# Refining a nanobody against a Meloidogyne PAZ domain-containing protein

A tyrosine on a target helix stands at the centre of this binding site, with side chains from all three of the nanobody's CDR loops gathered around it. The target is a PAZ domain-containing protein from Meloidogyne, and the sequence shown may be just one domain of it. All structures and binding outcomes here are computed predictions, not measurements.

Target sequence: MVLLIDECAKILKCSTTSLRYQLIHPSNRDKILKQLKGKKLKTTYLDTNGFSKTLFFDDLSRQGANSILAYGRLSSPFNIIVAAHFYARHRIRLNHPYHLCVVEKHSHEDRYYPLELLELAEEEHLTGWMANIFIDKTTKT

Starting nanobody: QVQLQESGGGLVQPGGSLRLSCAASGTPDSGIYMGWYRQAPGKERELVASIFFDDIINYAESVEGRFTISRDNVKNTLYLQMNSLKPEDTAMYYCRDEFSGSWGQGTQVTVSS

In silico complex, binder last:
């Protein structure tokens, strides 16, 4: 299991505790997108039916879960900040509400997922596992 | 049913201070996610400040540094401390429970010399 915040910290060569401050810089946001856009992700929480959701990393938000409205252009009262949405819907209180969110694009409604609630799906273990096997013998990558 | 009661408005001179209060009751979740809004004559109602639990606070740019939102978890009461008041802060101020969408009745703040 590779948490998305750990991968982001690795890409930016910082600690997870400093990731909040590194992610606010536009160049760091673009670096994350360059490496992770299109990757398959999985939620670390379950929906009401007991399933985690898979999604693709389509974009990264410009603001954190502390200020983004969960439903974009919809008027109040149903359109609350992402951090509050996750408390109301999933009873999850975010540890890192100031991190940017992954955007899952849909036709006319984007969805926002806090970084701390996502893990890389499938290929992160294969890549690392395969590299370790080959490096262990003779080849460097 | 969430019920909200504002108080603390009044008439004050420029540079003065007021503290607004909003008592929330009704459900276990009432008071967790609260906002202060204001509506001046001829303008749309705007968010002034919001608080989610005690750790996510947002302010409108026009009031940042002058207003402080806070809450008393024991009394389930939301506060807005308004310092360095300006005539452009004159408005009807409303509290809102953001989860339920419930509004208070409002309290008038008037800043004039």
């Amino acid at each position: 299991m590779v948490l998305l915040i750990d991968e982001c910290a690795k890409i930016l060569k910082c600690s997870t505790t400093s990731l909040r401050y590194q992610l606010i810089h536009p160049s760091n946001r673009d670096k994350i997108l360059k490496q992770l856009k299109g990757k398959k992700l999985k939620t670390t929480y379950l929906d009401t039916n007991g399933f985690s959701k898979t999604l693709f990393f389509d974009d990264l938000s410009r603001q954190g879960a502390n200020s983004i409205l969960a439903y974009g252009r919809l008027s109040s009262p149903f359109n609350i900040i992402v951090a509050a949405h996750f408390y109301a819907r999933h009873r999850i209180r975010l540890n890192h509400p100031y991190h940017l969110c992954v955007v899952e694009k849909h036709s006319h409604e984007d969805r926002y997922y806090p970084l701390e609630l996502l893990e890389l799906a499938e290929e992160e273990h294969l890549t690392g596992w395969m590299a370790n096997i080959f490096i262990d013998k003779t080849t460097k990558t | 049913q969430v019920q909200l009661q504002e108080s603390g408005g009044g008439l004050v001179q420029p540079g003065g201070s007021l503290r607004l209060s909003c008592a929330a009751s009704g459900t276990p979740d009432s008071g967790i996610y609260m906002g202060w809004y204001r509506q001046a004559p001829g303008k749309e109602r705007e968010l002034v400040a919001s608080i989610f639990f005690d750790d996510i606070i947002n302010y409108a740019e026009s009031v940042e540094g002058r207003f402080t939102i806070s809450r008393d978890n024991v009394k389930n009461t939301l506060y807005l401390q308004m310092n360095s008041l300006k005539p452009e802060d004159t408005a009807m101020y409303y509290c809102r429970d953001e989860f339920s969408g419930s509004w208070g009745q409002g309290t008038q703040v008037t800043v004039s010399s």

Residues are numbered sequentially along each chain, without an antibody numbering scheme. Mutations are always in the nanobody, and each variant is compared with the parent sequence, meaning the best design up to that point.

## Variant 1: p.Asp29Gln

Asp29 in CDR1 forms a salt bridge with target Arg91. With glutamine in its place, computed binding goes down sharply. No reliable binding pose emerges, and the loss of the charge that pairs with arginine is one possible cause.

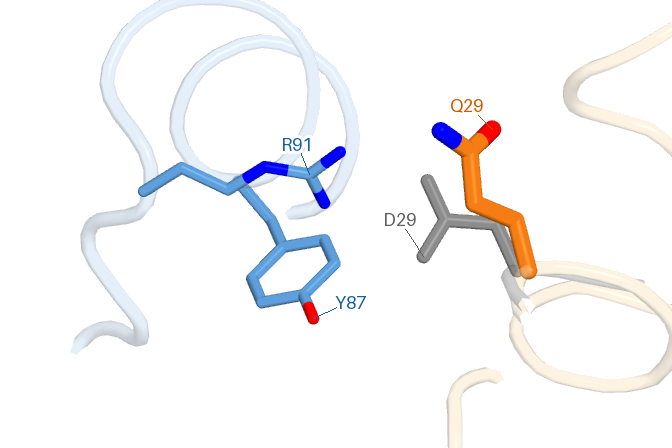
Close-up of p.Asp29Gln laid onto the parent's pose, with the old side chain gray, the new one orange, and target Tyr87 and Arg91 blue. In every panel, a dashed line is a polar contact in that particular model; some don't hold up in repeat predictions, and the text doesn't count them.

## Variant 2: p.Asp54Gly

Asp54 in CDR2 has no lasting contact with the target. Changing it to glycine is predicted to be beneficial, and the mutation is carried forward. Gly54 makes no steady contact either, so the interface offers no direct explanation. Glycine may let the loop turn more easily.

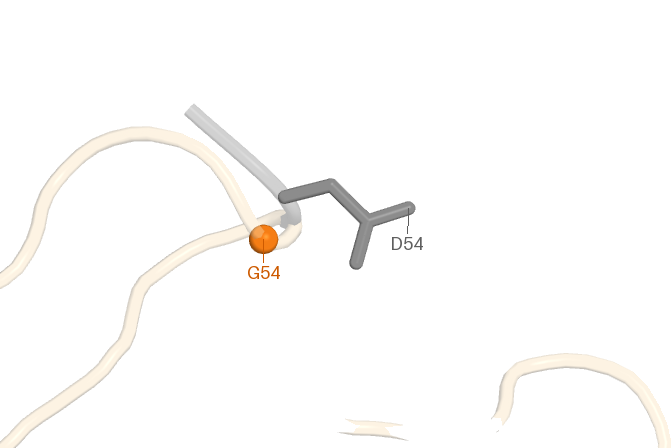
Close-up of p.Asp54Gly, with no target residue near enough to be drawn.

## Variant 3: p.Asp55Ser and p.Arg96Gly

In this parent, CDR2's Asp55 forms a salt bridge with target Arg93 and a backbone hydrogen bond with target Tyr98. CDR3's Arg96 hydrogen-bonds to target Ser76 and rests against target Pro77. The pair of mutations is predicted to destabilize the complex severely. The nanobody finds no convincing pose, and either change could be responsible.

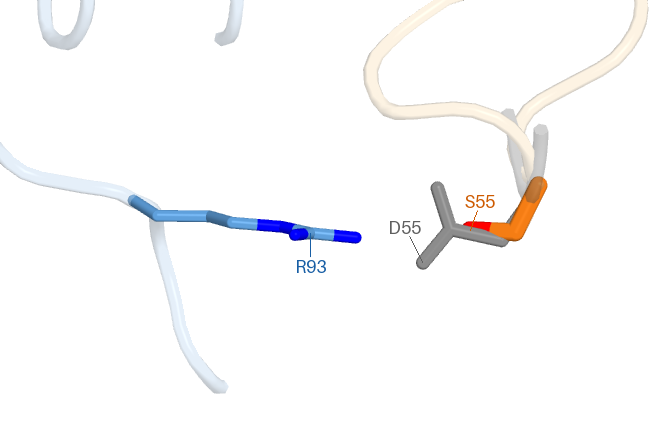
Close-up of p.Asp55Ser laid onto the parent's pose, with target Arg93.

## Variant 4: p.Asp29Phe

Phenylalanine replaces the aspartate that pairs with target Arg91. The result is a large predicted loss. Phe29 makes no consistent target contact, although nanobody Phe52 now reaches target Ile81. The ring apparently finds nothing to make up for the charge it replaces.

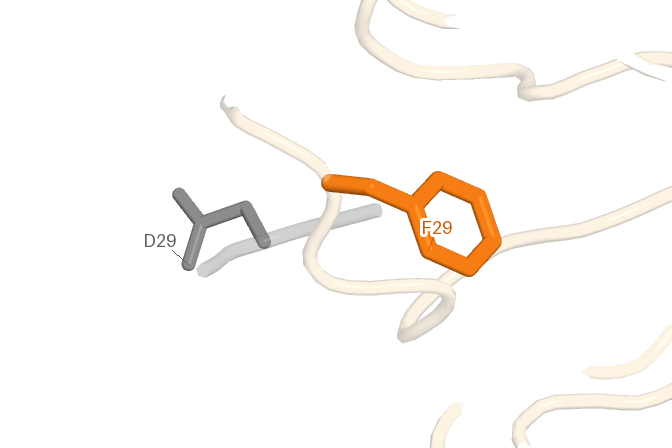
Close-up of p.Asp29Phe with the old binder laid onto the new pose and no target residue close enough to show.

## Variant 5: p.Phe53Gly and p.Phe99Leu

Phe53 in CDR2 lies against target Tyr87 and Arg93, while Phe99 in CDR3 covers target Ile80, Ala84, Tyr87 and Ala88. Computed binding goes down steeply when both are replaced.

Gly53 loses hold of the target, and Leu99 keeps only Tyr87. The pose shifts, and the nanobody loses its Asp55 salt bridge and the packing of Arg96 against target Pro77. Removing both rings probably leaves too little to seat it on the helix.

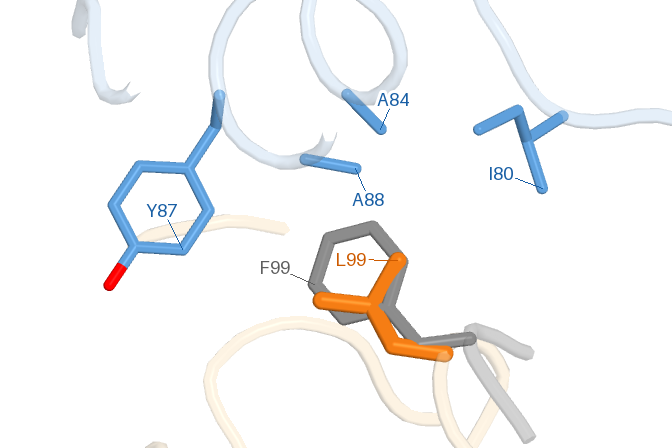
Close-up of p.Phe99Leu with target Ile80, Ala84, Tyr87 and Ala88.

## Variant 6: p.Asp55Phe

Asp55, the partner of target Arg93 and Tyr98, now changes on its own. Phenylalanine is predicted to be strongly deleterious. The model gives no trustworthy pose, which suggests that an uncharged ring cannot stand in for a carboxylate beside this arginine.

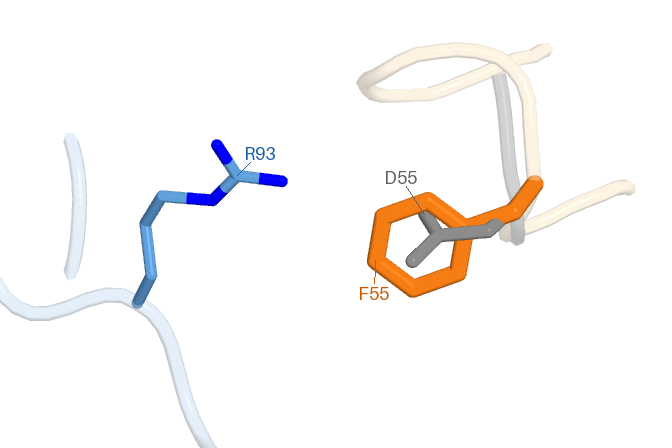
Close-up of p.Asp55Phe with target Arg93.

## Variant 7: p.Tyr33His

Tyr33 in CDR1 nestles against target Ile80, Ile81 and Ala84 and hydrogen-bonds to the Ile81 backbone. Histidine here brings a large predicted loss. No dependable pose is found. The shorter, more polar ring may be unable both to cover this nonpolar patch and to reach the backbone.

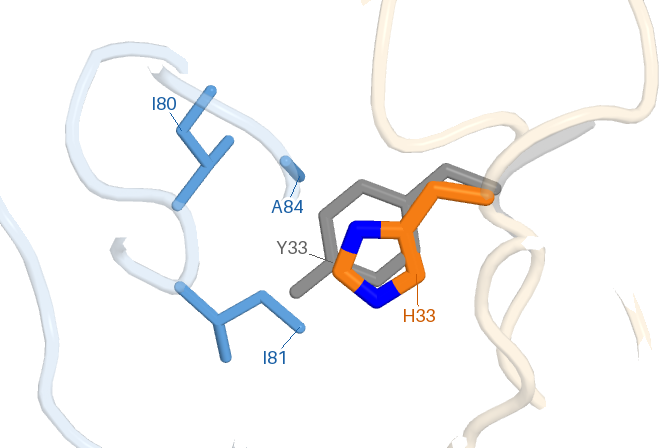
Close-up of p.Tyr33His laid onto the parent's pose, with target Ile80, Ile81 and Ala84.

## Variant 8: p.Asp55Glu

Glutamate lengthens by one methylene the side chain of Asp55, the residue that engages target Arg93 and Tyr98. Computed binding goes up, and this becomes the parent sequence.

Glu55 keeps the salt bridge, though the backbone bond to Tyr98 disappears. Framework residues Tyr37 and Trp103 now meet target Pro77, and Phe52 gains target Ile81 as Tyr33 loses its packing there. The longer reach may preserve the charge pair while letting the nanobody settle differently.

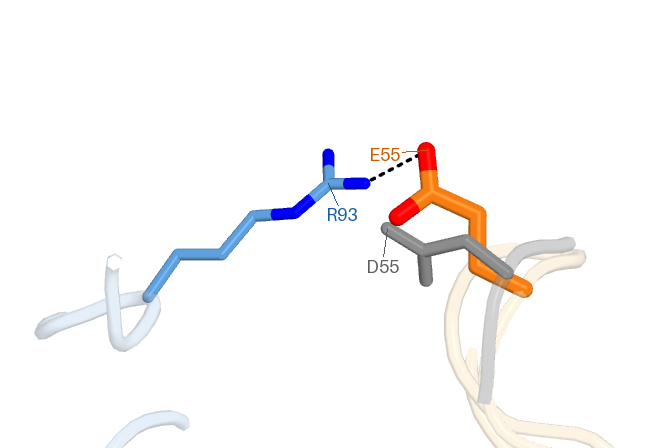
Close-up of p.Asp55Glu with target Arg93.

## Variant 9: p.Phe99Leu

Phe99 now touches target Ala84, Tyr87 and Ala88. Leucine alone is predicted to be neutral, so the parent sequence stays. Leu99 retains only Tyr87, implying that the alanine contacts are dispensable here. This also casts suspicion on p.Phe53Gly in variant 5, although that variant had a different parent.

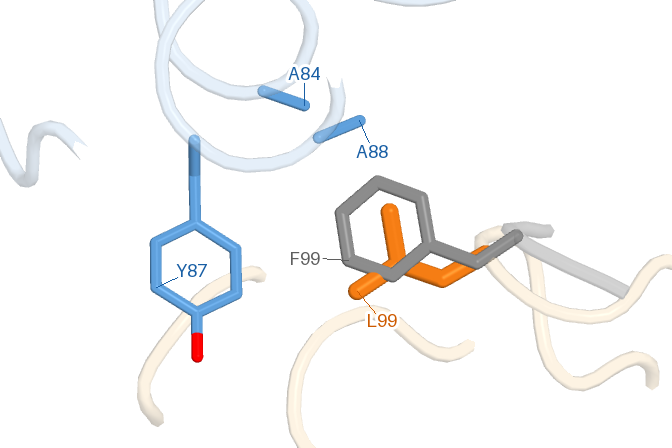
Close-up of p.Phe99Leu with target Ala84, Tyr87 and Ala88.

## Variant 10: p.Asp29Phe

This mutation returns in the parent carrying Glu55, where Asp29 still pairs with target Arg91. It is predicted to destabilize the complex greatly. This time no credible pose forms, so the poor showing of phenylalanine seems to hold across both backgrounds.

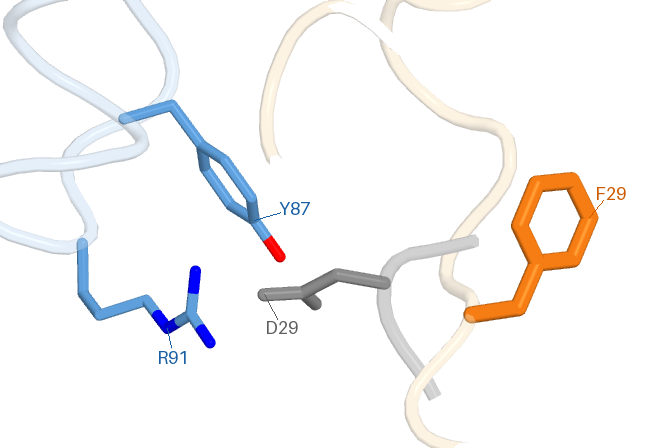
Close-up of p.Asp29Phe laid onto the parent's pose, with target Tyr87 and Arg91.

## Variant 11: p.Glu98Ile and p.Phe99Leu

In CDR3, Glu98 has no stable target contact, and Phe99 sits against target Ala84, Tyr87 and Ala88. Together the mutations give a predicted gain, and both are carried forward.

Ile98 just grazes target Ile80, while Leu99 holds Tyr87. Nanobody Tyr33 regains its packing against target Ile81, and framework Leu47 forms a backbone hydrogen bond with target Ser76. Since Leu99 alone was neutral in the same parent, Ile98 makes the difference, at least alongside leucine. Removing a charge near a nonpolar patch may be what helps.

The Asp29 salt bridge also disappears. That bridge is therefore unlikely to be the whole reason for the earlier predicted losses at position 29, which may also involve the shape of CDR1.

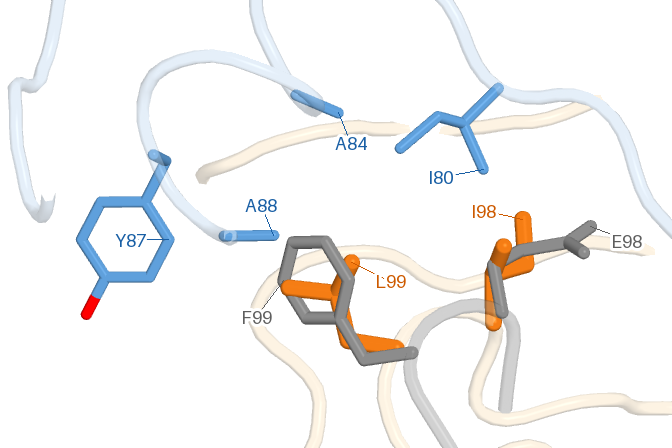
Close-up of p.Glu98Ile and p.Phe99Leu with target Ile80, Ala84, Tyr87 and Ala88.

## Variant 12: p.Asn58Gly

Asn58 in CDR2 hydrogen-bonds to the backbone of target Asn66. With glycine, computed binding goes down. Gly58 has no persistent contact, suggesting that the asparagine helps tether CDR2 to this target loop.

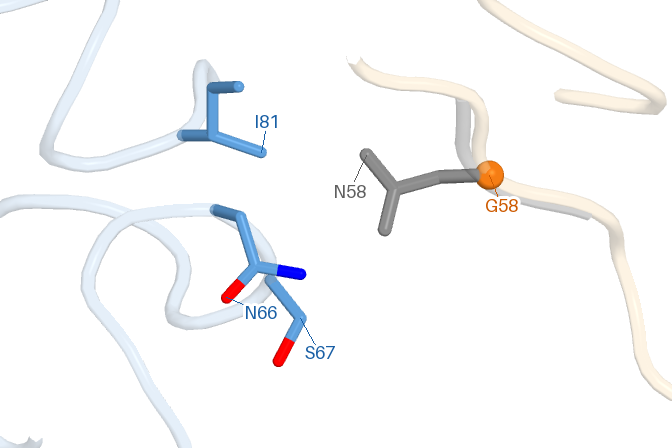
Close-up of p.Asn58Gly with target Asn66, Ser67 and Ile81.

## Variant 13: p.Tyr33Arg and p.Ile56Leu

Tyr33 covers target Ile80, Ile81 and Ala84 and bonds to the Ile81 backbone, while CDR2's Ile56 contacts target Asn66 and Pro97. The combination is predicted to be highly deleterious. It yields no reliable pose. A charged arginine on a nonpolar patch is a plausible cause, but its effect cannot be separated from that of Leu56.

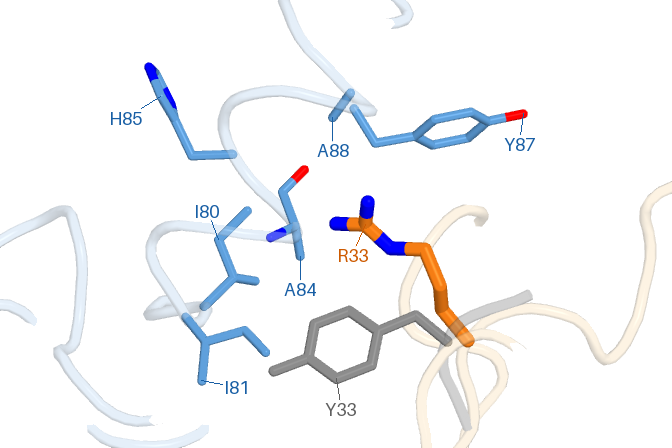
Close-up of p.Tyr33Arg laid onto the parent's pose, with target Ile80, Ile81, Ala84, His85, Tyr87 and Ala88.

## Variant 14: p.Tyr33Met and p.Ile98Val

Tyr33 again gives up its place on target Ile80, Ile81 and Ala84, this time alongside Ile98, which only brushes Ile80. The outcome is a predicted loss.

Met33 contacts target Ala84 and Tyr87 but makes no backbone hydrogen bond, and Val98 still skims Ile80. Nanobody Leu99 gains target Ala88, whereas Phe52 loses Ala83 and Tyr87. Hydrophobicity alone may not replace the tyrosine's ring and hydroxyl, though Val98 could also contribute.

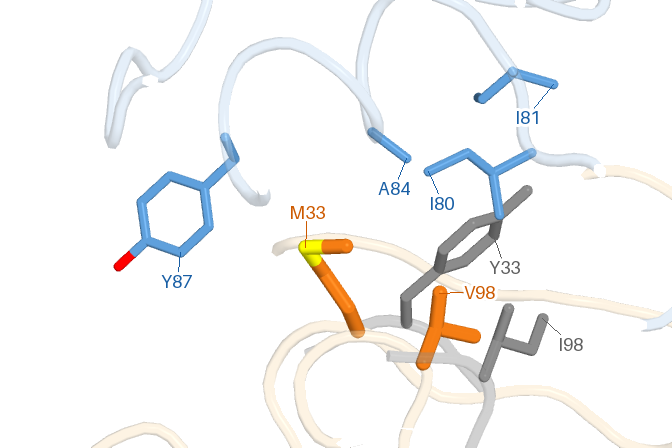
Close-up of p.Tyr33Met and p.Ile98Val with target Ile80, Ile81, Ala84 and Tyr87.

## Variant 15: p.Phe53Ser and p.Asn58Ser

Phe53 leans on target Tyr87 and Arg93, and Asn58 bonds to the target Asn66 backbone. Serine at both positions is predicted to destabilize the complex substantially.

Ser53 hydrogen-bonds to Arg93, Ser58 makes no lasting contact, and Glu55 loses its salt bridge. Nanobody Asp29 packs against and hydrogen-bonds to Tyr87, and pairs with target Arg91 again. These new contacts apparently cannot offset the weakened grip of CDR2.

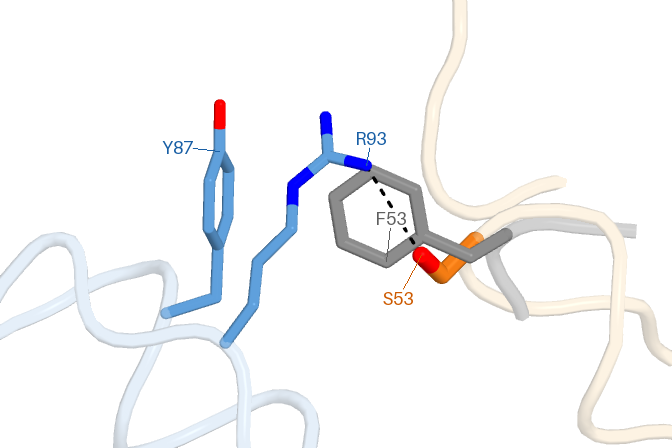
Close-up of p.Phe53Ser with target Tyr87 and Arg93.

## Variant 16: p.Phe53Ile and p.Ile56Val

Phe53 contacts target Tyr87 and Arg93, and Ile56 contacts target Asn66 and Pro97. With smaller nonpolar residues at both, computed binding goes down markedly. No convincing pose remains. A flat ring may suit the tyrosine and arginine better than a branched chain does, but the shortening at position 56 could matter too.

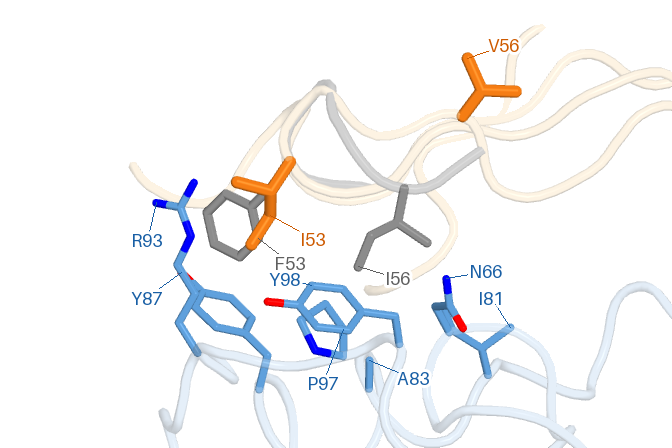
Close-up of p.Phe53Ile and p.Ile56Val with target Asn66, Ile81, Ala83, Tyr87, Arg93, Pro97 and Tyr98.

## The resulting design

The best design is variant 11, which carries p.Asp54Gly, p.Asp55Glu, p.Glu98Ile and p.Phe99Leu. Its computed binding is far better than that of the starting nanobody, and its interface is predicted with confidence.

Final nanobody: QVQLQESGGGLVQPGGSLRLSCAASGTPDSGIYMGWYRQAPGKERELVASIFFGEIINYAESVEGRFTISRDNVKNTLYLQMNSLKPEDTAMYYCRDILSGSWGQGTQVTVSS

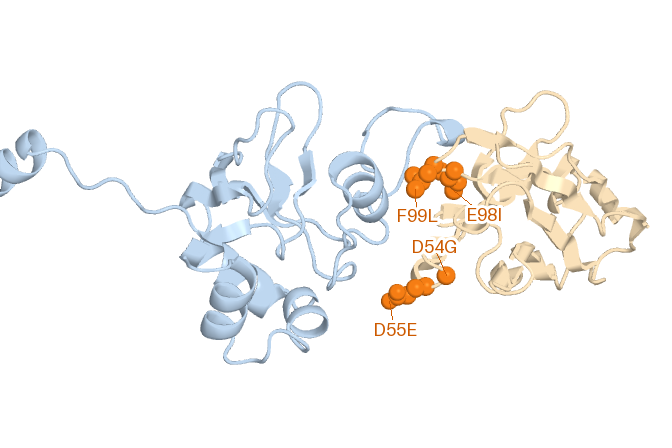
The whole final complex, with the target pale blue, the nanobody pale orange, and side chains that differ from the start as orange spheres.

## What this target wants from a binder

The predictions favor a nonpolar cluster around target Tyr87, supplied by nanobody Ile32, Phe52, Phe53 and either leucine or phenylalanine at 99. They also favor tyrosine at 33, covering target Ile80, Ile81 and Ala84 while bonding to the Ile81 backbone.

In CDR2, the preferred arrangement has glycine at 54, an acid at 55 facing target Arg93 (glutamate over aspartate), Ile56 against target Asn66 and Pro97, and Asn58 reaching the Asn66 backbone. In CDR3, isoleucine is favored over glutamate at 98 when paired with Leu99. Nanobody Tyr37, Leu47, Arg96 and Trp103 complete the interface at target Ser76 and Pro77.

The predictions argue against replacing Tyr33, removing the charge at 55 or dropping the Asn58 side chain. They also discourage glutamine or phenylalanine at 29, even though the final design lacks the Asp29 salt bridge. Phe53 is best kept, with the caveat that it was only ever changed together with another residue.